# Pairing a minibinder with a β-strand of a DUF4097 protein

An exposed β-strand poses two chemical problems at once. Its backbone amides and carbonyls need hydrogen-bond partners in the right register, while the nonpolar side chains beside it need shelter from water. Here the strand belongs to a DUF4097 domain-containing protein from Actinopolyspora mortivallis, and the partner is a 65-residue minibinder. All structures and outcomes below are model predictions, untested by experiment.

Target sequence: MCDRSGAVLLDLRLAAGSVEVTVEDREHAEAVLRLRVPEPPAQSVGVRQVVADTVTSTVVVNGRVVSGGGATVARGRGEVVATARLPRDSSLASETISAWVTARGPLERAEITTVSGDVDVHQAQRVELISTSGDALLVEADDVVATTVSGDLRIDHTRTAWVTSGSGNVWLLAHAPHQPATVWARTVSGDIRVLATETTGPLDCRVGSVSGDVRERV

Starting binder: MELVYEKKLVRPNSVRESKVYKLDNGRYLFASVFKYKGEVFQLEIEEEFEVDSLEEAKELVRERD

In silico complex, binder last:
Amino acid sequence: MCDRSGAVLLDLRLAAGSVEVTVEDREHAEAVLRLRVPEPPAQSVGVRQVVADTVTSTVVVNGRVVSGGGATVARGRGEVVATARLPRDSSLASETISAWVTARGPLERAEITTVSGDVDVHQAQRVELISTSGDALLVEADDVVATTVSGDLRIDHTRTAWVTSGSGNVWLLAHAPHQPATVWARTVSGDIRVLATETTGPLDCRVGSVSGDVRERV
Amino acid sequence: MELVYEKKLVRPNSVRESKVYKLDNGRYLFASVFKYKGEVFQLEIEEEFEVDSLEEAKELVRERD
């Protein structure tokens, strides 16, 4: 086996649609993007529709733009369905408006910014998340920095978390077997619940809310 | 359906083929496939859009130059 990794940083920037990333035992990363106009529920014959929607998709790999720019779609709202298969130790960055992002398998880093798209990250060493109203589930995320306005955040297993939210609820489980864990979380009105597993080492837990409920069970 | 326009652009690491078909309903189908092969990354982008006129379809082709 060659000792050189084909790991990449894949940055997918799109407005609407979906992003599905899977980490696999492979040497080279690959992605397929399908740009589509979804079928409308009603016919618009006889209605003046002069507003052109732009379907944008930008693909950046290791800081180099591979495909950029928008596509103008004159009818309906365009979506991008993106699927990617990445080598181990790869990282994902994604910037969306409403696209749903799912990442499976162990990423080195996931950096996701969205307005209203939901985010599912199954396993990552580091997660950085910025959301306005999109909800996020981070199943196993060792080091998390997250900010939401009203989106809810659930982190099933984390060692270190720094979380800020306006009205979104925050649930997390500190899990650092026989190692220190750190949780810092603040909300304005969102509820906060922090738990720790029995095997977690010393926990530095600093959580607070202006008007939300806060529960710590360490 | 009938192919009425096409363009193929070949670059060192990529190929784009764009095709325009006239449909039985009088509309046009724009179909484009972009394939990129780099040292560590392969990418395919597929597009399909129906438009009302051949000029709209040709504009979609030109936007991808």
């Amino acid at each position: 086996m060659c000792d050189r990794s084909g790991a990449v940083l894949l940055d997918l920037r799109l407005a609407a649609g979906s992003v599905e990333v899977t980490v696999e035992d492979r040497e080279h990363a690959e992605a397929v993007l399908r740009l589509r106009v979804p079928e409308p529920p009603a016919q618009s014959v006889g209605v003046r529709q002069v507003v052109a929607d732009t379907v944008t998709s930008t693909v950046v790999v290791n800081g180099r733009v591979v495909s950029g720019g928008g596509a103008t779609v004159a009818r309906g709202r365009g979506e991008v369905v993106a699927t990617a298969r990445l080598p181990r130790d790869s990282s994902l960055a994604s910037e969306t408006i409403s696209a749903w992002v799912t990442a499976r398998g162990p990423l080195e880093r996931a950096e996701i910014t969205t307005v209203s798209g939901d985010v599912d990250v199954h396993q990552a060493q580091r997660v950085e998340l910025i959301s306005t109203s999109g909800d996020a589930l981070l199943v196993e995320a060792d080091d998390v920095v997250a900010t939401t306005v009203s989106g809810d955040l659930r982190i099933d297993h984390t060692r270190t978390a720094w979380v800020t939210s306006g009205s979104g609820n925050v649930w997390l489980l500190a899990h650092a077997p026989h190692q220190p864990a750190t949780v810092w979380a603040r909300t304005v009105s969102g509820d906060i619940r922090v738990l720790a597993t029995e095997t977690t080492g010393p926990l530095d837990c600093r959580v607070g809310s202006v008007s939300g409920d806060v529960r710590e069970r360490v | 359906m009938e192919l009425v326009y096409e363009k193929k652009l070949v670059r060192p690491n990529s190929v784009r083929e764009s095709k325009v078909y006239k449909l039985d309903n009088g509309r046009y189908l724009f179909a484009s496939v972009f394939k990129y092969k780099g040292e560590v990354f392969q990418l395919e982008i597929e597009e399909e859009f129906e438009v009302d006129s051949l000029e709209e379809a040709k504009e979609l082709v030109r936007e991808r130059d």

The binder lays its fourth strand along target A29 to L35. Binder V40, Q42, E44 and E46 supply the backbone pairing, while F41, L43, I45, E47 and F49 rest against mostly aliphatic target residues. Each design is built on and compared with the reference, the best design so far, initially the starting binder. Mutations always refer to the binder.

## F41W/E63Q

Binder F41 sits among target L10, A29, A31, V59 and V61, while E63, in the helix, has no lasting contact. Predicted affinity falls sharply, and no reliable binding mode emerges. The indole is probably too bulky for this site, although the helix mutation cannot be excluded.

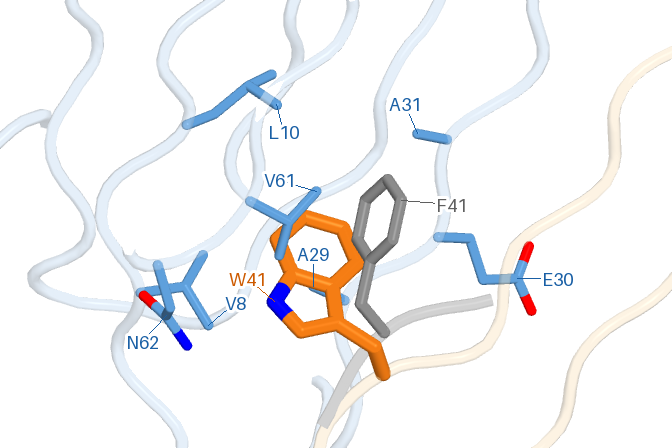
F41W near target L10, A29, A31 and V61, with the old side chain gray, the new one orange and target residues blue. Dashes in these pictures mark polar contacts in a single prediction; the description keeps to bonds found in a majority of the models.

## L43I/E46I

Binder L43 touches target A31 and V59. E46 pairs with the backbone of target L33 and L35 and forms a salt bridge with target R34. The two isoleucines lower predicted affinity.

I43 adds target V66, and I46 keeps the pairing without the salt bridge. Binder F41, however, loses target L10, A31 and V59. Branching close to the backbone may disturb this neighbouring packing, but neither mutation is isolated.

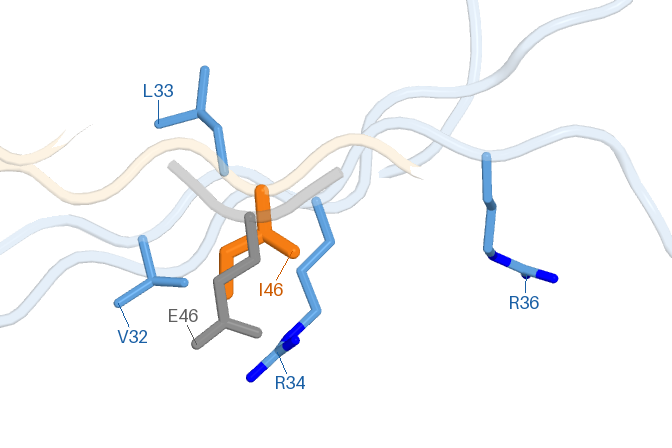
E46I beside target V32, L33, R34 and R36.

## L43F/E44W

Aromatic rings replace binder L43, which lies on target A31 and V59, and E44, which pairs with target A31 and L33. Predicted affinity falls.

The binder docks differently. W44 pairs with target A29 and A31, two residues out of register, and leans on target H28 and E30. F43 moves to target A29, V61 and V66. The larger side chains may fit poorly in the original alignment.

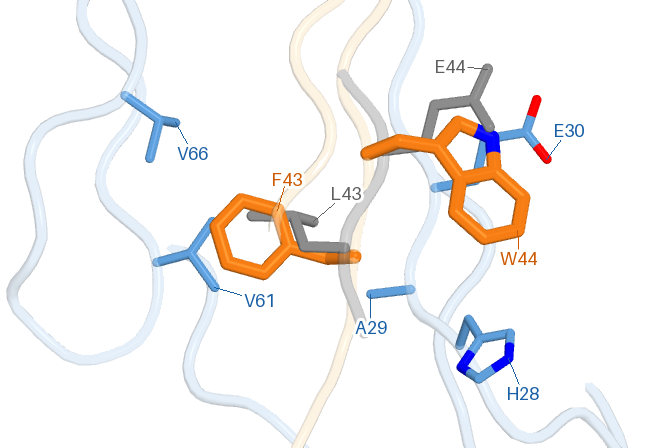
L43F/E44W near target H28, A29, E30, V61 and V66, with the old binder laid onto the new pose.

## Y36F/E47N

Binder Y36, on the third strand, covers target V66, and E47 lies against target L35. This design loses predicted affinity.

Both replacements keep those partners. Binder L43 gains target V66, while F49 loses target R36. These small shifts do not clearly explain the decline.

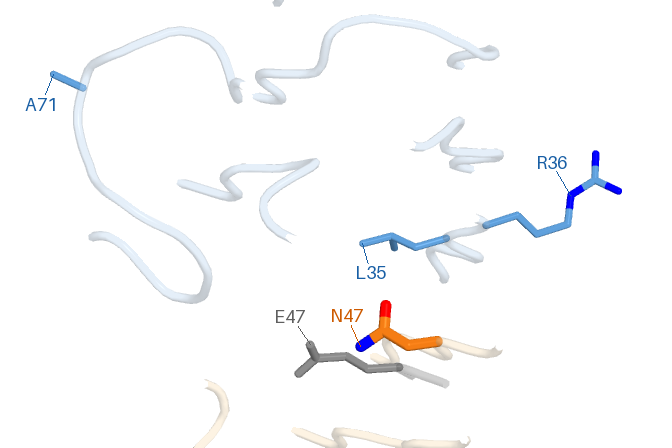
E47N with target L35, R36 and A71.

## E39A/F41H/Q42N

Binder loop residue E39 makes a backbone hydrogen bond to target H28, F41 fills the aliphatic patch, and Q42 pairs with target A29 and A31. The fall in predicted affinity is large, with no dependable pose. Burying a polar imidazole among aliphatic groups is a plausible cause, though three mutations share the result.

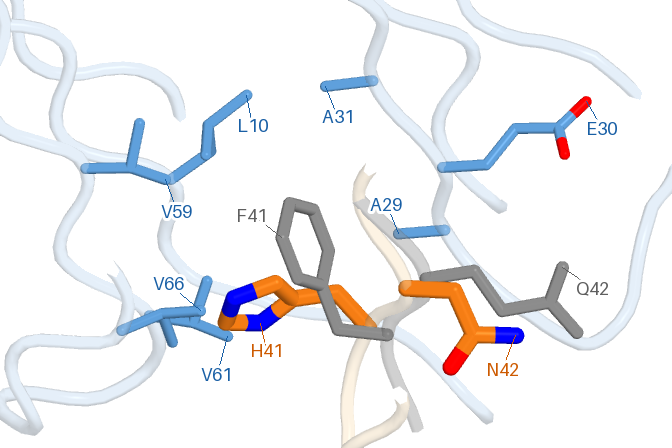
F41H/Q42N laid onto the reference pose, near target L10, A29, A31, V59 and V61.

## L9I/E39D

Binder L9, in the first strand, has no persistent target partner, and E39 bonds to target H28. Predicted affinity is essentially unchanged, so the reference stays. I9 remains out of contact, and D39 keeps the bond, which runs through the backbone and should depend little on side-chain length.

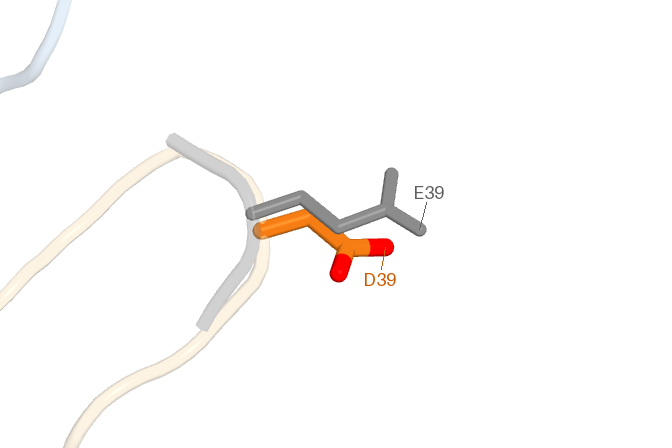
E39D, with no target residue close enough to be drawn.

## Y36R/F41V

These mutations remove two binder rings: Y36 over target V66, and F41 in the patch around target L10 and V61. Predicted affinity falls steeply, and the binder's placement becomes uncertain. Valine probably underfills the patch, while arginine would put charge beside a nonpolar surface.

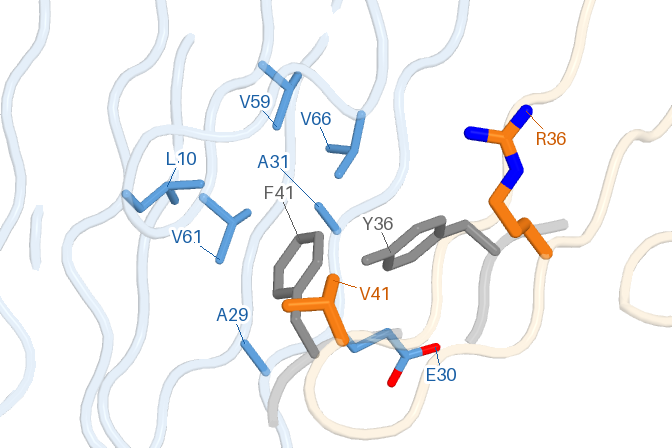
Y36R/F41V near target L10, A29, A31, V59, V61 and V66.

## Q42S/I45V

Binder Q42 pairs with target A29 and A31, and I45 rests on target L33. Predicted affinity rises, and this design becomes the reference.

S42 keeps the pairing and adds hydrogen bonds to target H28, while V45 still reaches target L33. A short hydroxyl side chain seems well placed to bond near the backbone. That is the likelier source of the gain, although valine may contribute.

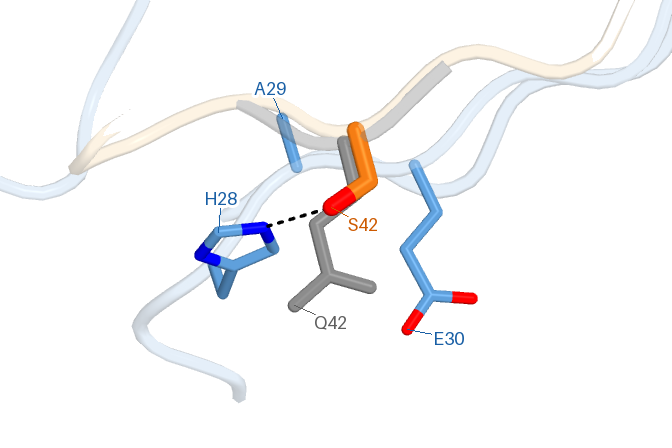
Q42S beside target H28, A29 and E30.

## R27V/F34H/L43N

On the binder's third strand, R27 has no regular target contact and F34 touches target S67. L43 covers target A31 and V59. A large fall in predicted affinity follows, without a credible pose. Asparagine would bring an amide to a surface with little to bond to, and the third-strand mutations could also unsettle the binder's fold.

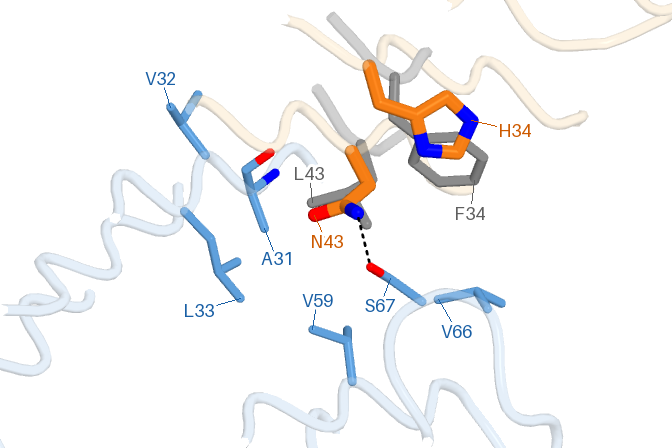
F34H/L43N near target A31, V59, V66 and S67.

## E39D/V40N/E44R

Binder E39 bonds to target H28, V40 touches target V8 and pairs with target A29, and E44 pairs with target A31 and L33. Together the mutations raise predicted affinity, and all three pass into the reference.

N40 trades target V8 for contact with target G6, including a hydrogen bond to its backbone. D39 only grazes target H28, and R44 preserves the pairing. E39D made little difference alongside L9I, which points toward the other two mutations. Arginine might suit the nearby target E30, but no salt bridge appears.

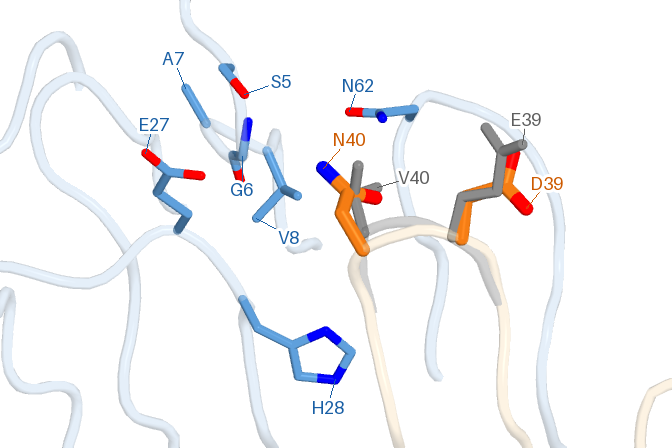
E39D/V40N near target G6, V8, E27 and H28.

## R27H/E47Y

Binder R27 makes no sustained contact, while E47 sits against target L35. Predicted affinity falls with this pair.

H27 reaches target V47, and Y47 stays on target L35. However, binder E48 loses its backbone pairing with target L35, and F49 loses target R36. The end of the strand appears to loosen, perhaps to accommodate the ring.

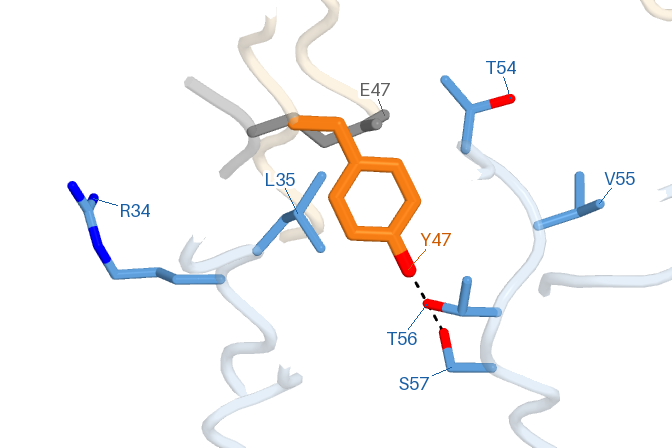
E47Y among target R34, L35, T54 and V55.

## Y36Q/E47D

Binder Y36 lies over target V66, and E47 over target L35. The result is a fall in predicted affinity.

Q36 keeps its partner, but D47 hardly reaches target L35, and binder E48 again loses its pairing. Binder F41 shifts from target L10 and A31 toward target V66. Glutamate's length may let it cover the leucine while keeping its charge in water, something aspartate would do less well.

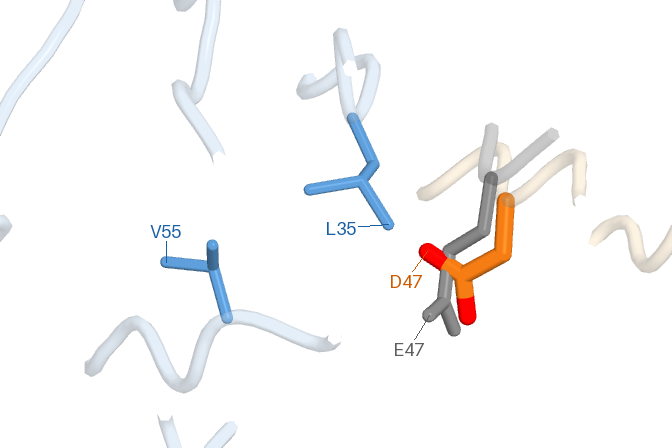
E47D beside target L35 and V55.

## D39V/F41Y/R64S

Binder D39 brushes target H28, F41 occupies the aliphatic patch, and helix residue R64 has no stable contact. Predicted affinity drops.

V39 and S64 leave their contacts much as before. Y41 retains target A29 and V61 and gains target V66, but gives up target L10, A31 and V59. The hydroxyl probably resists burial and draws the ring aside.

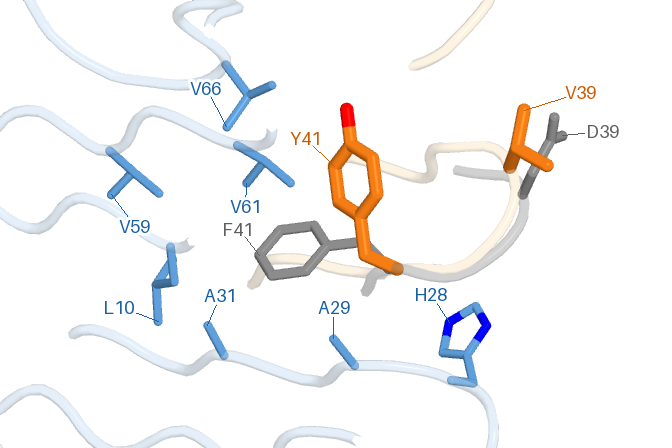
D39V/F41Y with target L10, H28, A29, A31, V61 and V66.

## F41P/E46L

Binder F41 holds the patch around target L10, while E46 pairs with target L33 and L35 and bridges to target R34. Here predicted affinity falls a long way.

The strand slips by two residues: binder R44 now pairs with target A29, L46 with target A31 and L33, and E48 with target L33. P41 touches only target G6. Proline removes the ring and restricts the backbone, making it the likelier cause.

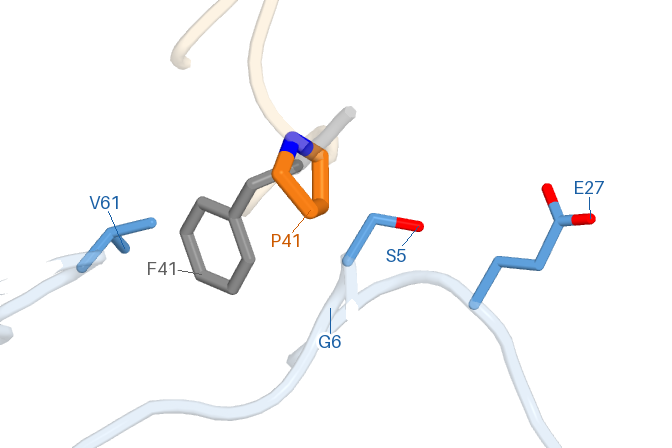
F41P near target G6, E27 and V61, with the old binder laid onto the new pose.

## D52L/L60K

Binder loop residue D52 skims target R48, and L60, in the helix, has no steady partner. Predicted affinity holds about level, and neither mutation is kept. L52 and K60 only brush target Q49 and T54, respectively, so both positions seem peripheral.

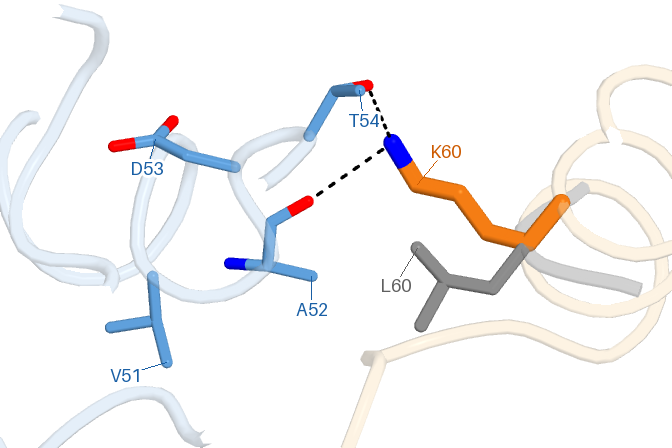
L60K near target V51, A52, D53 and T54.

## S42P/R44E

Binder S42 bonds to target H28 and pairs with target A29 and A31, and R44 pairs with target A31 and L33. Predicted affinity falls heavily, leaving no trustworthy pose. Glutamate at 44 supported the starting pose, so suspicion rests on proline, which lacks the amide hydrogen needed for pairing.

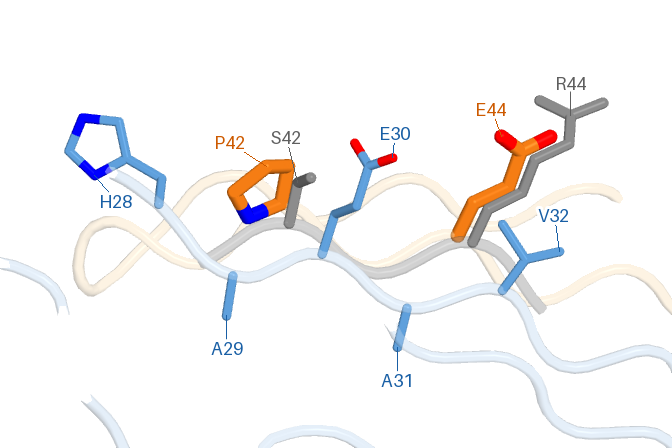
S42P/R44E along target H28, A29, E30, A31 and V32.

## E46Q/K58L

Binder E46 pairs with target L33 and L35 and forms the salt bridge to target R34. Helix residue K58 has no lasting contact. Predicted affinity rises, making this the new reference.

Q46 keeps the pairing and still lies against target R34, so the salt bridge appears dispensable. L58 stays off the target, and binder F49 loses target V37. The contacts do not explain the gain; leucine might stabilize the binder itself.

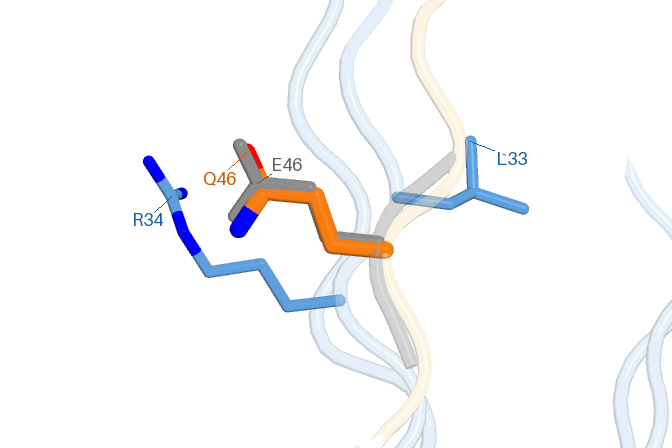
E46Q beside target L33 and R34.

## F34V/F41M

Binder F34 rests on target S67, and F41 on target L10, A29, A31 and V61. Replacing both rings brings a large fall in predicted affinity.

In the altered pose, V34 just grazes target V66, and M41 touches only target V8 and V61. Flexible methionine may be a poor substitute for a flat ring, though the loss of F34 could matter too.

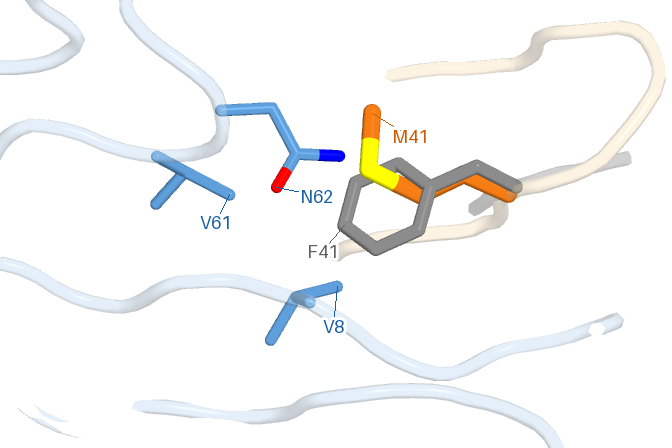
F41M near target V8, V61 and N62, with the old binder laid onto the new pose.

## The final design

The best design overall carries E39D/V40N/Q42S/E44R/I45V/E46Q/K58L. Its predicted affinity is far above that of the starting binder, and its interface is modelled with confidence.

Final binder: MELVYEKKLVRPNSVRESKVYKLDNGRYLFASVFKYKGDNFSLRVQEEFEVDSLEEALELVRERD

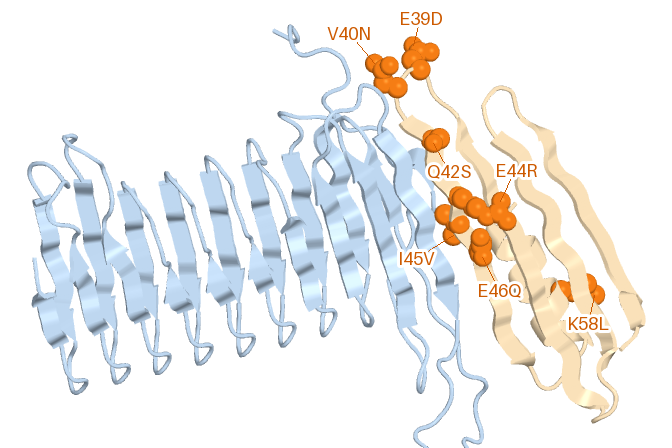
The final complex, with the target pale blue, the binder pale orange and side chains that differ from the start as orange spheres.

## What this target wants

The predictions favor an unbroken strand in which binder positions 40, 42, 44, 46 and 48 pair with target A29, A31, L33 and L35. Polar side chains suit these positions: asparagine at 40, serine at 42 beside target H28, arginine at 44, glutamine at 46 and glutamate at 48.

For packing, they favor phenylalanine at binder position 41 against target L10, A29, A31 and V61, leucine at 43 on target A31 and V59, and a branched aliphatic residue at 45 on target L33. Binder E47 and F49 cover target L35, while F34 and Y36 cover target S67 and V66.

Every design replacing binder Y36, F41, L43 or E47 loses predicted affinity, most often severely at 41. Each includes other mutations, so these preferences remain inferences. The predictions argue against proline in the pairing strand, polar groups on the aliphatic patch, and added bulk that shifts the register.